# Nanobody edits against a Pasteurellaceae PRD domain-containing protein

The target is a PRD domain-containing protein from Pasteurellaceae.

Target sequence: MQRFEILYQAKMIDKPVLHLISQLRQQLLQSGIDCKMSQVEMLLTHLAMALMRIRQNNIETVGLDAQSMQEIQSSEVYPQLLAYHHNMLALIQAEFPDLVIPESENSYLIANWYSLSLIRADCFKPIVLS

Starting nanobody, numbered sequentially rather than by an antibody scheme: DVQLQESGGGLVQAGGSLRLSCAASGSLAGQDIVGWWRQAPGKEREFVARIDKGGNTALADSVKGRFTISIDSAENTLALQMNRLKPEDTAVYYCFAFKGEFYWGQGTQVTVSS

Co-folded model of the target and the binder:
């Protein structure tokens, strides 16, 4: 959280974004994802900066290329990473009910989850129930 | 990876002016944020001023109207012009940059005597 306090004090993110990042970080910790990892900190940083861009109407107009998106969607971890992604979108909607996430930005957010899964695949393995 | 080095600190009388510079080993224009923080004796570091990638500036309320932040793209340096200095501005001033990671300078001392 210290990194996000610095960004807040430098007026790069606001309190609603700081609150959302804190909530998501707590949920990831409860799911067994260690938020001390640099890769998790980077995922949260990219989210925080993306939310500020979208709210300032300064969006990325070109999303992830089709080949990269197909790789992600074909991966064995896709159902699990999509569950995390949808939970994140729910937190965003709760904090910013009127915010619309453009598909171009949504594709990069999904890519961030995928990048984390390549480094910490053990965090995304499904719990096997018999 | 960016290395930052501040210069221009010193002793100045209240009401005076001072200009700090920050030289960088990599492009400052490529950073998401560049700016200045300060730390007074016995206090935590506090934000002073920053420029974002779009060229938009923000300053702390305590220095607004007295300090100006700028980038010299040709020299690849960040500057802080400090006018109407007060004893409360006495601190070590740190240059910082951010692009995924934070990069900090070693600091330069500014002392404002009454």
């Amino acid at each position: 959280m210290q990194r996000f306090e610095i960004l807040y004090q430098a007026k790069m993110i606001d309190k609603p974004v700081l609150h959302l990042i804190s909530q998501l970080r707590q949920q990831l910790l409860q799911s067994g994802i260690d938020c001390k990892m640099s890769q998790v900190e980077m995922l949260l940083t990219h989210l925080a900066m993306a939310l500020m861009r979208i709210r300032q109407n300064n969006i990325e107009t070109v999303g992830l290329d089709a080949q990269s998106m197909q790789e992600i969607q074909s991966s064995e971890v896709y159902p699990q990473l999509l569950a995390y992604h949808h939970n994140m979108l729910a937190l965003i909607q709760a904090e910013f009910p009127d915010l619309v996430i453009p598909e171009s930005e949504n594709s990069y957010l999904i890519a961030n989850w995928y990048s984390l899964s390549l480094i910490r695949a053990d965090c995304f393995k499904p719990i096997v129930l018999s | 990876d960016v290395q930052l080095q501040e210069s221009g600190g010193g002793l100045v009388q209240a009401g005076g002016s001072l200009r700090l510079s920050c030289a960088a080993s990599g492009s400052l224009a490529g950073q998401d944020i560049v700016g200045w923080w300060r730390q007074a004796p016995g206090k935590e570091r506090e934000f002073v001023a920053r420029i974002d990638k779009g060229g938009n500036t923000a300053l702390a309320d305590s220095v607004k109207g007295r300090f100006t932040i700028s980038i010299d793209s040709a020299e690849n340096t960040l500057a802080l012009q400090m006018n109407r200095l007060k004893p409360e501005d006495t601190a070590v001033y740190y240059c910082f940059a951010f692009k995924g990671e934070f990069y900090w300078g070693q600091g330069t001392q500014v002392t404002v005597s009454s």

All structures here are computed, so every effect on binding is a prediction, not a measurement.

## The CDRs facing target R3 to M12

Binder I33 in CDR1 rests on target M12, R50 in CDR2 hydrogen-bonds to the backbone of target A10 and K11, and F96 in CDR3 grazes target A10. Does I33G/R50W/F96W show enhanced affinity over the starting design, our first reference?

No, predicted affinity is greatly diminished. The mutant has no reliable bound model, and none of the three edits can be singled out.

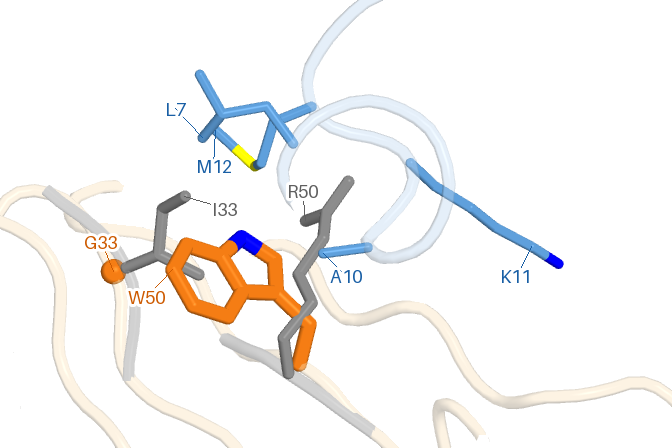
R50W and I33G overlaid on the earlier pose, with old side chains gray, new ones orange, and target L7, A10, K11 and M12 blue. Only one of the repeated predictions is pictured each time, with dashes for its possible hydrogen bonds; a bond that most other predictions lack is treated as absent in the text.

Binder F102 in CDR3 lies against target helix residues R3, I6 and L7. Does F102Y raise, lower or preserve binding?

It sharply lowers predicted binding, leaving no trustworthy pose. The added hydroxyl may be costly to bury there, but no contacts are available to confirm this.

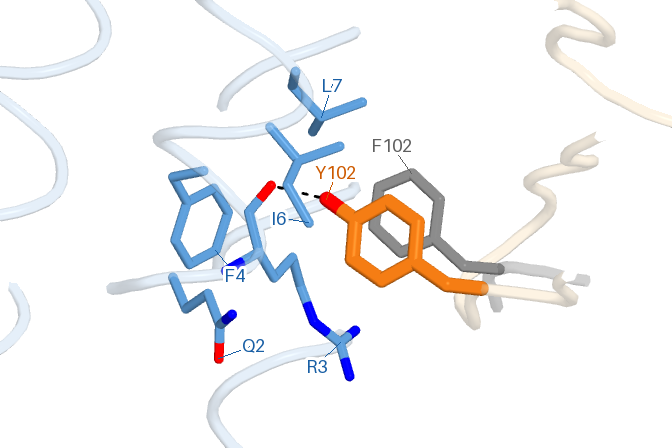
F102Y beside target Q2, R3, F4, I6 and L7.

Besides bonding to the target backbone, binder R50 touches target A10 and M12, while F96 only brushes that alanine. Would swapping the reference for R50I/F96L improve our hit?

No, it is a large predicted setback, with no convincing placement. Isoleucine cannot make arginine's side-chain hydrogen bonds, a plausible cause, though F96L may contribute.

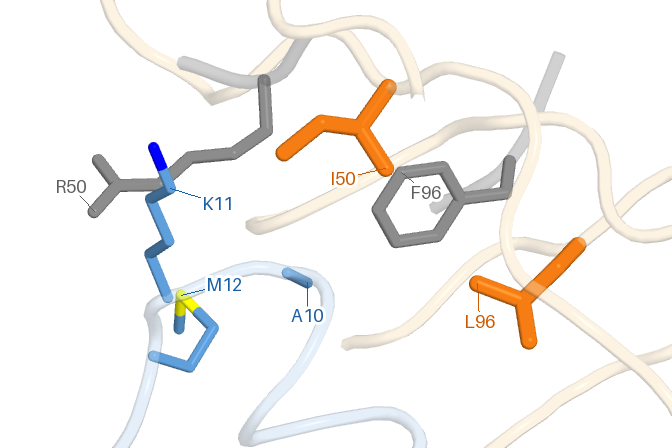
R50I and F96L with target A10, K11 and M12.

In CDR3, F98 contacts target L7 and T45, G100 makes a backbone hydrogen bond to target R3, and F102 covers target R3, I6 and L7. Does F98R/G100R/F102S cost us anything?

Yes, much of the predicted binding is lost, and the pose is uncertain. Removing two rings while adding positive charges near target R3 probably suits this patch poorly.

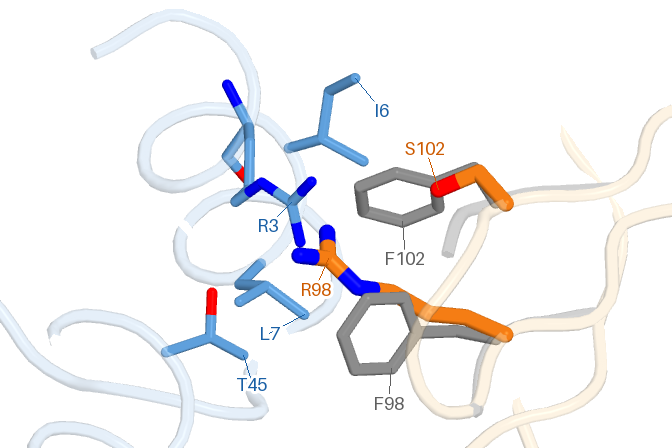
F102S and F98R overlaid on the earlier pose, with target R3, I6, L7 and T45.

Binder I33 meets target M12, and binder F98 meets target L7 and T45. Is I33S/F98L likely to make the binder stickier?

No, it is predicted to be far less sticky. No dependable complex emerges, perhaps because both edits remove nonpolar surface.

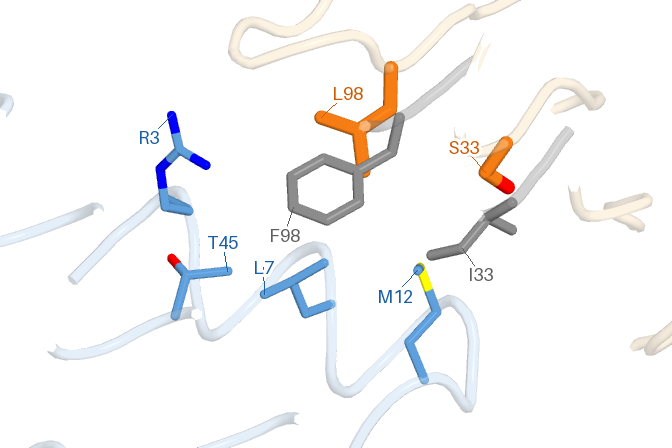
F98L and I33S with target R3, L7, M12 and T45.

The ring of binder F102 sits on target R3, I6 and L7. Does F102Q, which substitutes a flexible amide, show enhanced affinity?

No, predicted affinity is comparable. Q102 only skims target R3 and I6, but binder F96 gains contact with target I6, which may compensate.

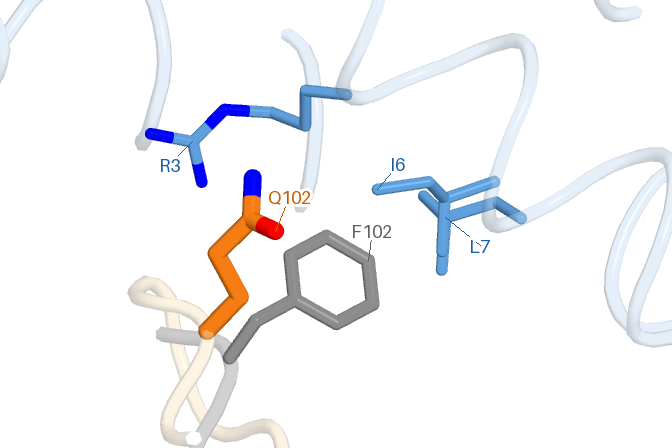
F102Q against target R3, I6 and L7.

Binder D32 in CDR1 has no lasting target contact, whereas F102 leans on the target helix at R3, I6 and L7. Does D32W/F102W raise, lower or preserve binding?

It preserves predicted binding, and the start remains the reference. W32 finds no steady partner, while W102 touches target I6, L7 and M12. Gains elsewhere in CDR3 may offset losses in CDR2, including the bond from R50 to target A10.

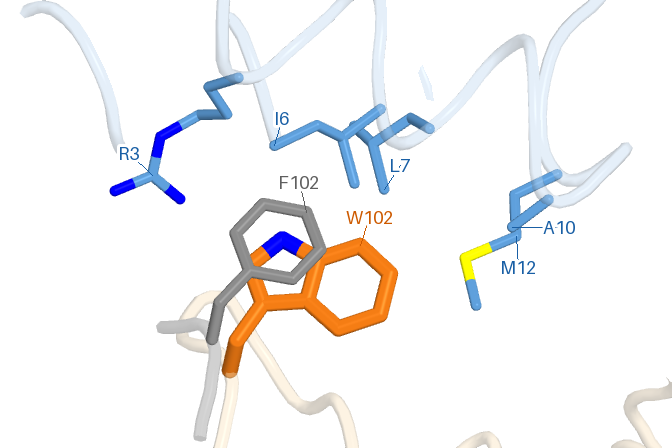
F102W among target R3, I6, L7, A10 and M12.

## Target M12 and the nearby helices

Binder I33 touches target M12, and G100 holds target R3 through its backbone alone. Would swapping the reference for I33Y/G100D improve our hit?

Yes, it is a predicted improvement and becomes the reference. Y33 stays on target M12. D100 keeps the backbone bond, contacts target M42 and hydrogen-bonds to target H46. That added reach may help, although the two edits are not separated.

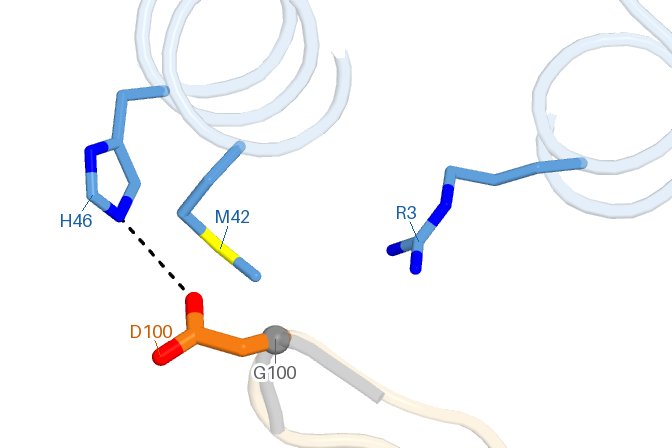
G100D with target R3, M42 and H46.

Binder Y33 now rests on target M12, while G30 in CDR1 and D52 in CDR2 lack steady partners. Does G30S/Y33F/D52M cost us anything?

No, predicted binding holds, and the reference stays. F33 touches target L7 and M12, M52 reaches the same methionine, and binder D61 forms a salt bridge with target K11. Extra contacts need not bring a gain, and the Y33 hydroxyl appears dispensable here.

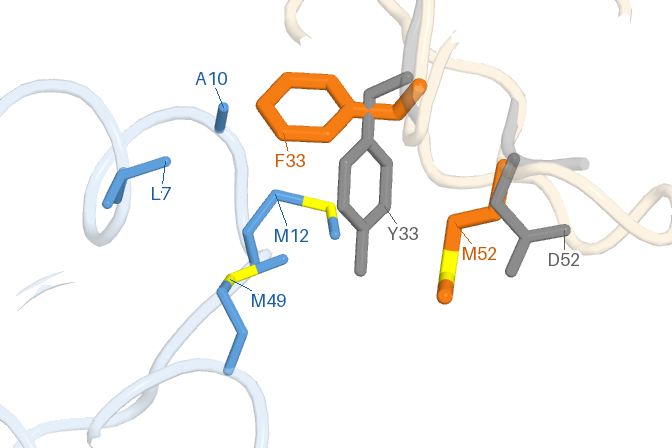
Y33F and D52M near target L7, A10, M12 and M49.

In this reference, binder F102 contacts target I6 and L7. Is F102I likely to make the binder stickier?

Yes, it is predicted to be stickier, and the edit is carried forward. I102 contacts only target I6, so the contacts do not explain the gain. A compact, branched side chain may simply fit beside the helix more easily.

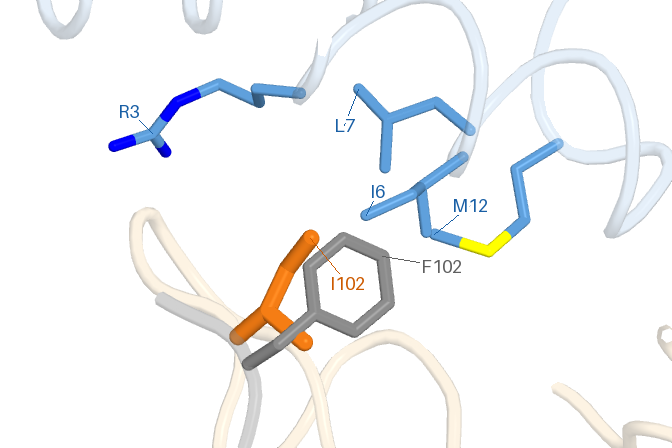
F102I beside target R3, I6, L7 and M12.

## CDR2 and the target loop at K11

Binder R50 bonds to the backbone of target A10 and K11, and the backbone of L59 bonds to that lysine. Does R50W/L59W show enhanced affinity over the reference?

No, predicted affinity is diminished. W59 keeps its backbone bond. W50 bonds to target A10 and touches M12 but loses the bond to K11, which also slips from binder F47 and A58. A looser hold on this loop is the likely cause.

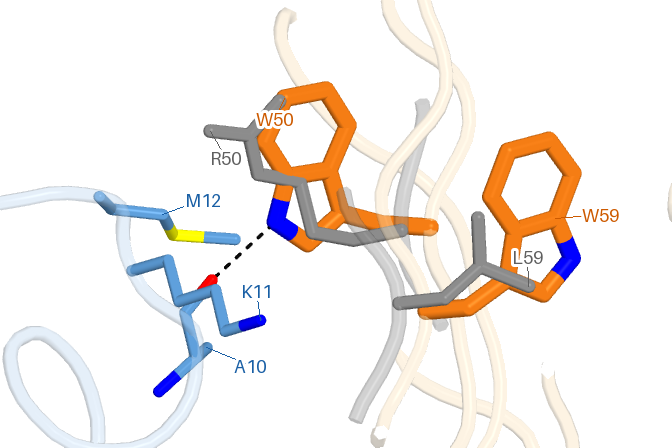
R50W and L59W with target A10, K11 and M12.

Binder R50 offers hydrogen-bond donors to the backbone of target A10 and K11. Does R50L alone raise, lower or preserve binding?

It greatly lowers predicted binding. L50 lies against target M12, the pose shifts, and binder F47, A58 and L59 all release target K11. Despite new CDR3 contacts, nothing seems to replace arginine as an anchor for the loop.

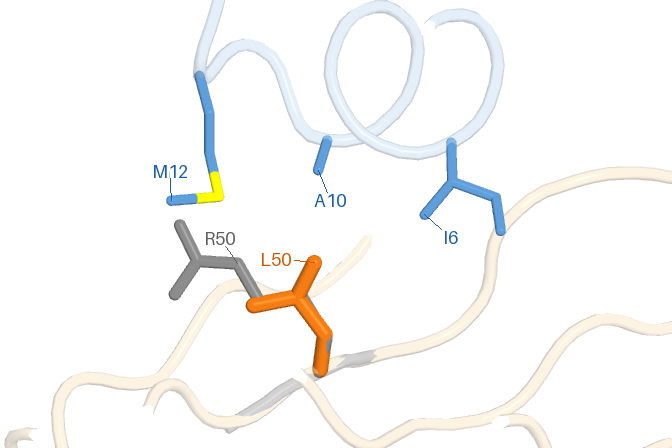
R50L with target I6, A10 and M12, the old binder overlaid on the new pose.

## CDR3 between target L7 and M49

Binder F98 nestles among target L7, M12, T45 and M49, D100 engages target R3, M42 and H46, and L59 bonds to target K11. Would swapping the reference for L59E/F98L/D100V improve our hit?

No, it is a major predicted setback. E59 and V100 keep their backbone bonds, but L98 merely grazes target R3 and L7. The bond to target H46 disappears, as does binder E101's salt bridge to target R3. Lost packing and polar contacts may both matter.

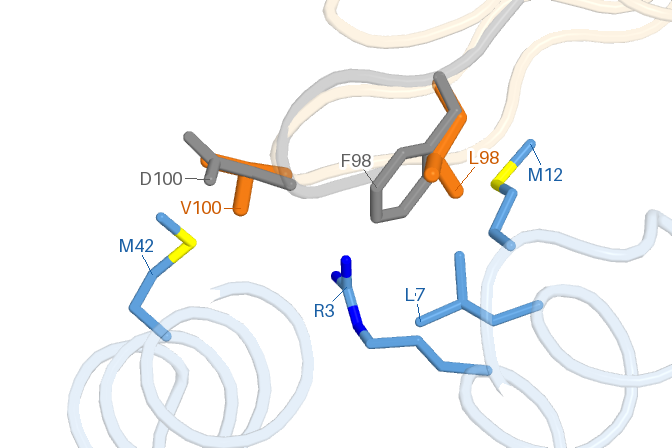
D100V and F98L with target R3, L7, M12 and M42, the old binder overlaid on the new pose.

The ring of binder F98 spans target L7, M12, T45 and M49. Does F98L by itself cost us anything?

Yes, the predicted loss is large. L98 makes only glancing contact with target R3, L7 and M12, and binder D100 loses its bond to target H46. Being nonpolar is apparently not enough, and the site seems to need the broad ring.

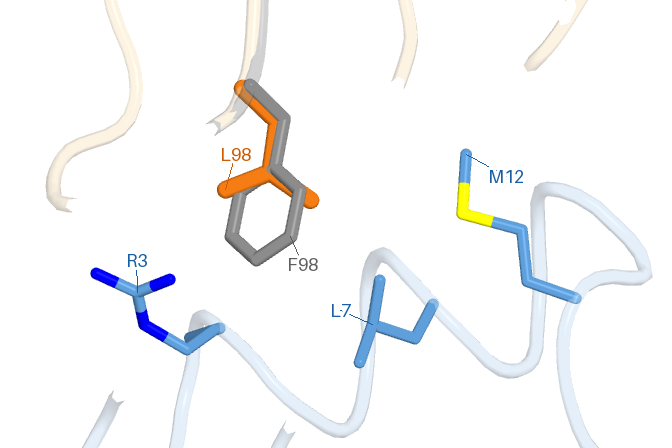
F98L with target R3, L7 and M12, the old binder overlaid on the new pose.

Binder F98 occupies that same patch, while D100 bonds to target R3 and H46 and touches M42. Is F98M/D100N likely to make the binder stickier?

No, it is expected to be much less sticky. M98 contacts only target L7, and N100 retains only the backbone bond to target R3. Methionine probably cannot replace the ring, though removing aspartate's charge may also contribute.

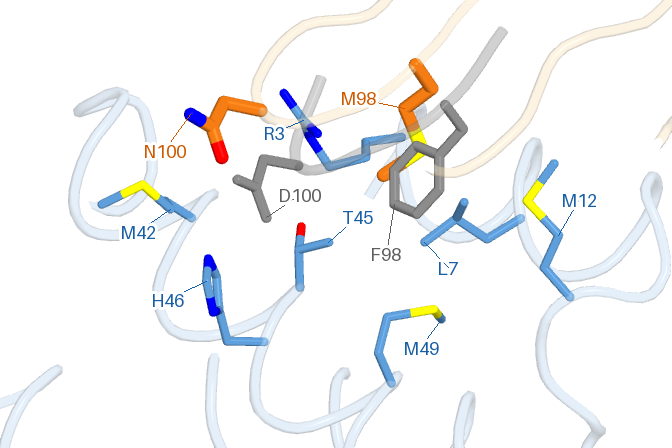
F98M and D100N amid target R3, L7, M12, M42, T45, H46 and M49.

## Polar contacts at target R3, K11 and H46

Binder Q31 in CDR1 has no steady partner, L59 bonds to target K11, and E101 in CDR3 forms a salt bridge with target R3 and touches M42. Does Q31L/L59W/E101T show enhanced affinity?

Yes, predicted affinity is enhanced, making this mutant the reference. L31 remains unengaged, W59 keeps the backbone bond, and T101 hydrogen-bonds to target R3. Binder I102 gains target L7, and binder K64 no longer sits close to the like-charged target K11. Better packing and less repulsion may help, but no single edit can be credited.

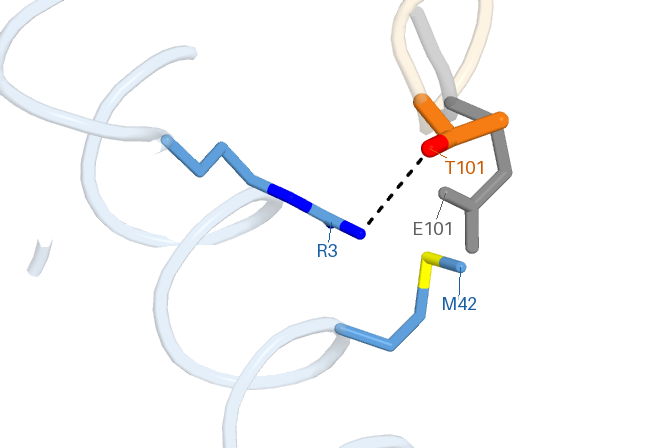
E101T beside target R3 and M42.

Binder Y33 contacts target M12 and M49, and D100 engages target R3, M42 and H46. Does Y33Q/D100L raise, lower or preserve binding?

It lowers predicted binding steeply. Q33 touches only target M12. L100 lies against target M42, T45 and H46 but cannot hydrogen-bond to the histidine, and binder T101 loses its bond to target R3. The missing ring, the missing bonds or both could be responsible.

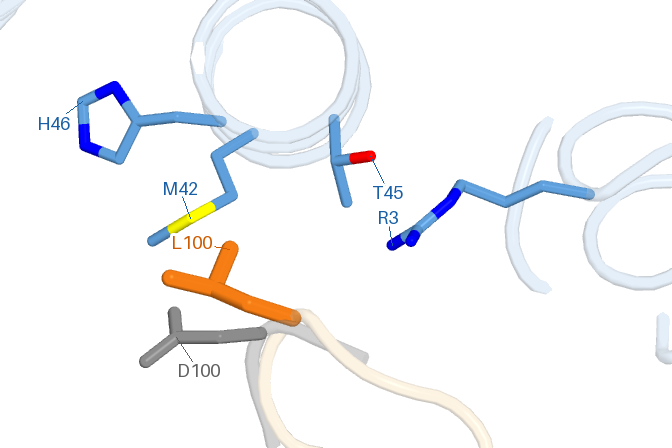
D100L with target R3, M42, T45 and H46.

Binder W59 bonds to target K11, D100 to target R3 and H46, and T101 to target R3. Would swapping the reference for W59L/D100G/T101E, which restores three starting residues, improve our hit?

No, it is predicted to be a lateral change, and the reference stays. The backbone bonds persist and E101 regains its salt bridge and contact with target M42, perhaps offsetting the lost bond to target H46. Aspartate at binder position 100 therefore seems optional in this combination.

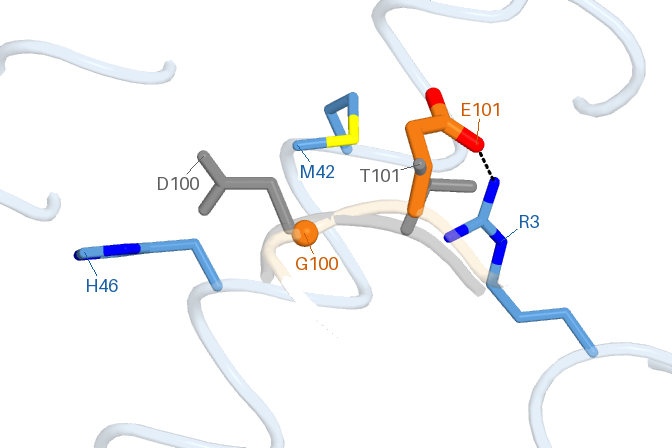
D100G and T101E with target R3, M42 and H46.

## The whole interface

The best design carries Q31L/I33Y/L59W/G100D/E101T/F102I. It is predicted to bind far better than the start, with a confidently modelled interface.

Final sequence: DVQLQESGGGLVQAGGSLRLSCAASGSLAGLDYVGWWRQAPGKEREFVARIDKGGNTAWADSVKGRFTISIDSAENTLALQMNRLKPEDTAVYYCFAFKDTIYWGQGTQVTVSS

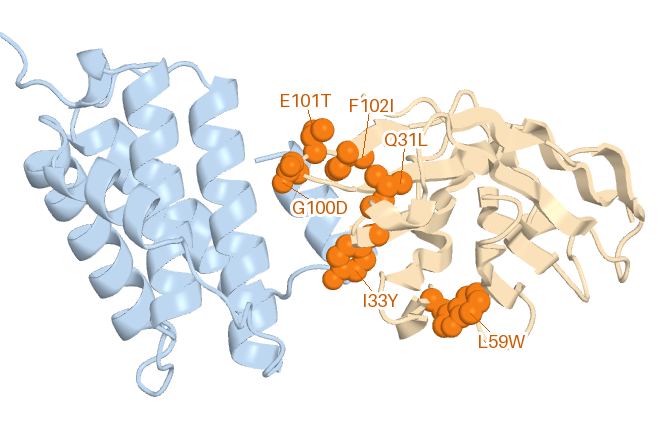
The final complex, with the target pale blue, the binder pale orange and side chains that differ from the start as orange spheres.

The predictions most clearly favor keeping two binder residues: R50, which bonds to the backbone of target A10 and K11, and F98, whose ring fits among target L7, M12, T45 and M49. Every mutant replacing either fares worse, and leucine alone at either position brings a large predicted loss.

They also favor an aromatic ring at binder position 33 over target M12, though that edit is never isolated, and isoleucine at 102 against target I6 and L7. Position 102 tolerates glutamine, and tryptophan alongside D32W, but tyrosine is best avoided. Binder framework residues W37, F47 and W104, never varied here, add aromatic contacts along target I6 to K11.

Binder positions 59 and 100 supply backbone bonds to target K11 and R3, respectively. At 100 and 101, the predictions accept aspartate with threonine or glycine with glutamate, each placing one acidic side chain near target R3. Arginine, valine, leucine and asparagine at 100 deserve caution, since they appear only in much poorer mutants, although always with other edits.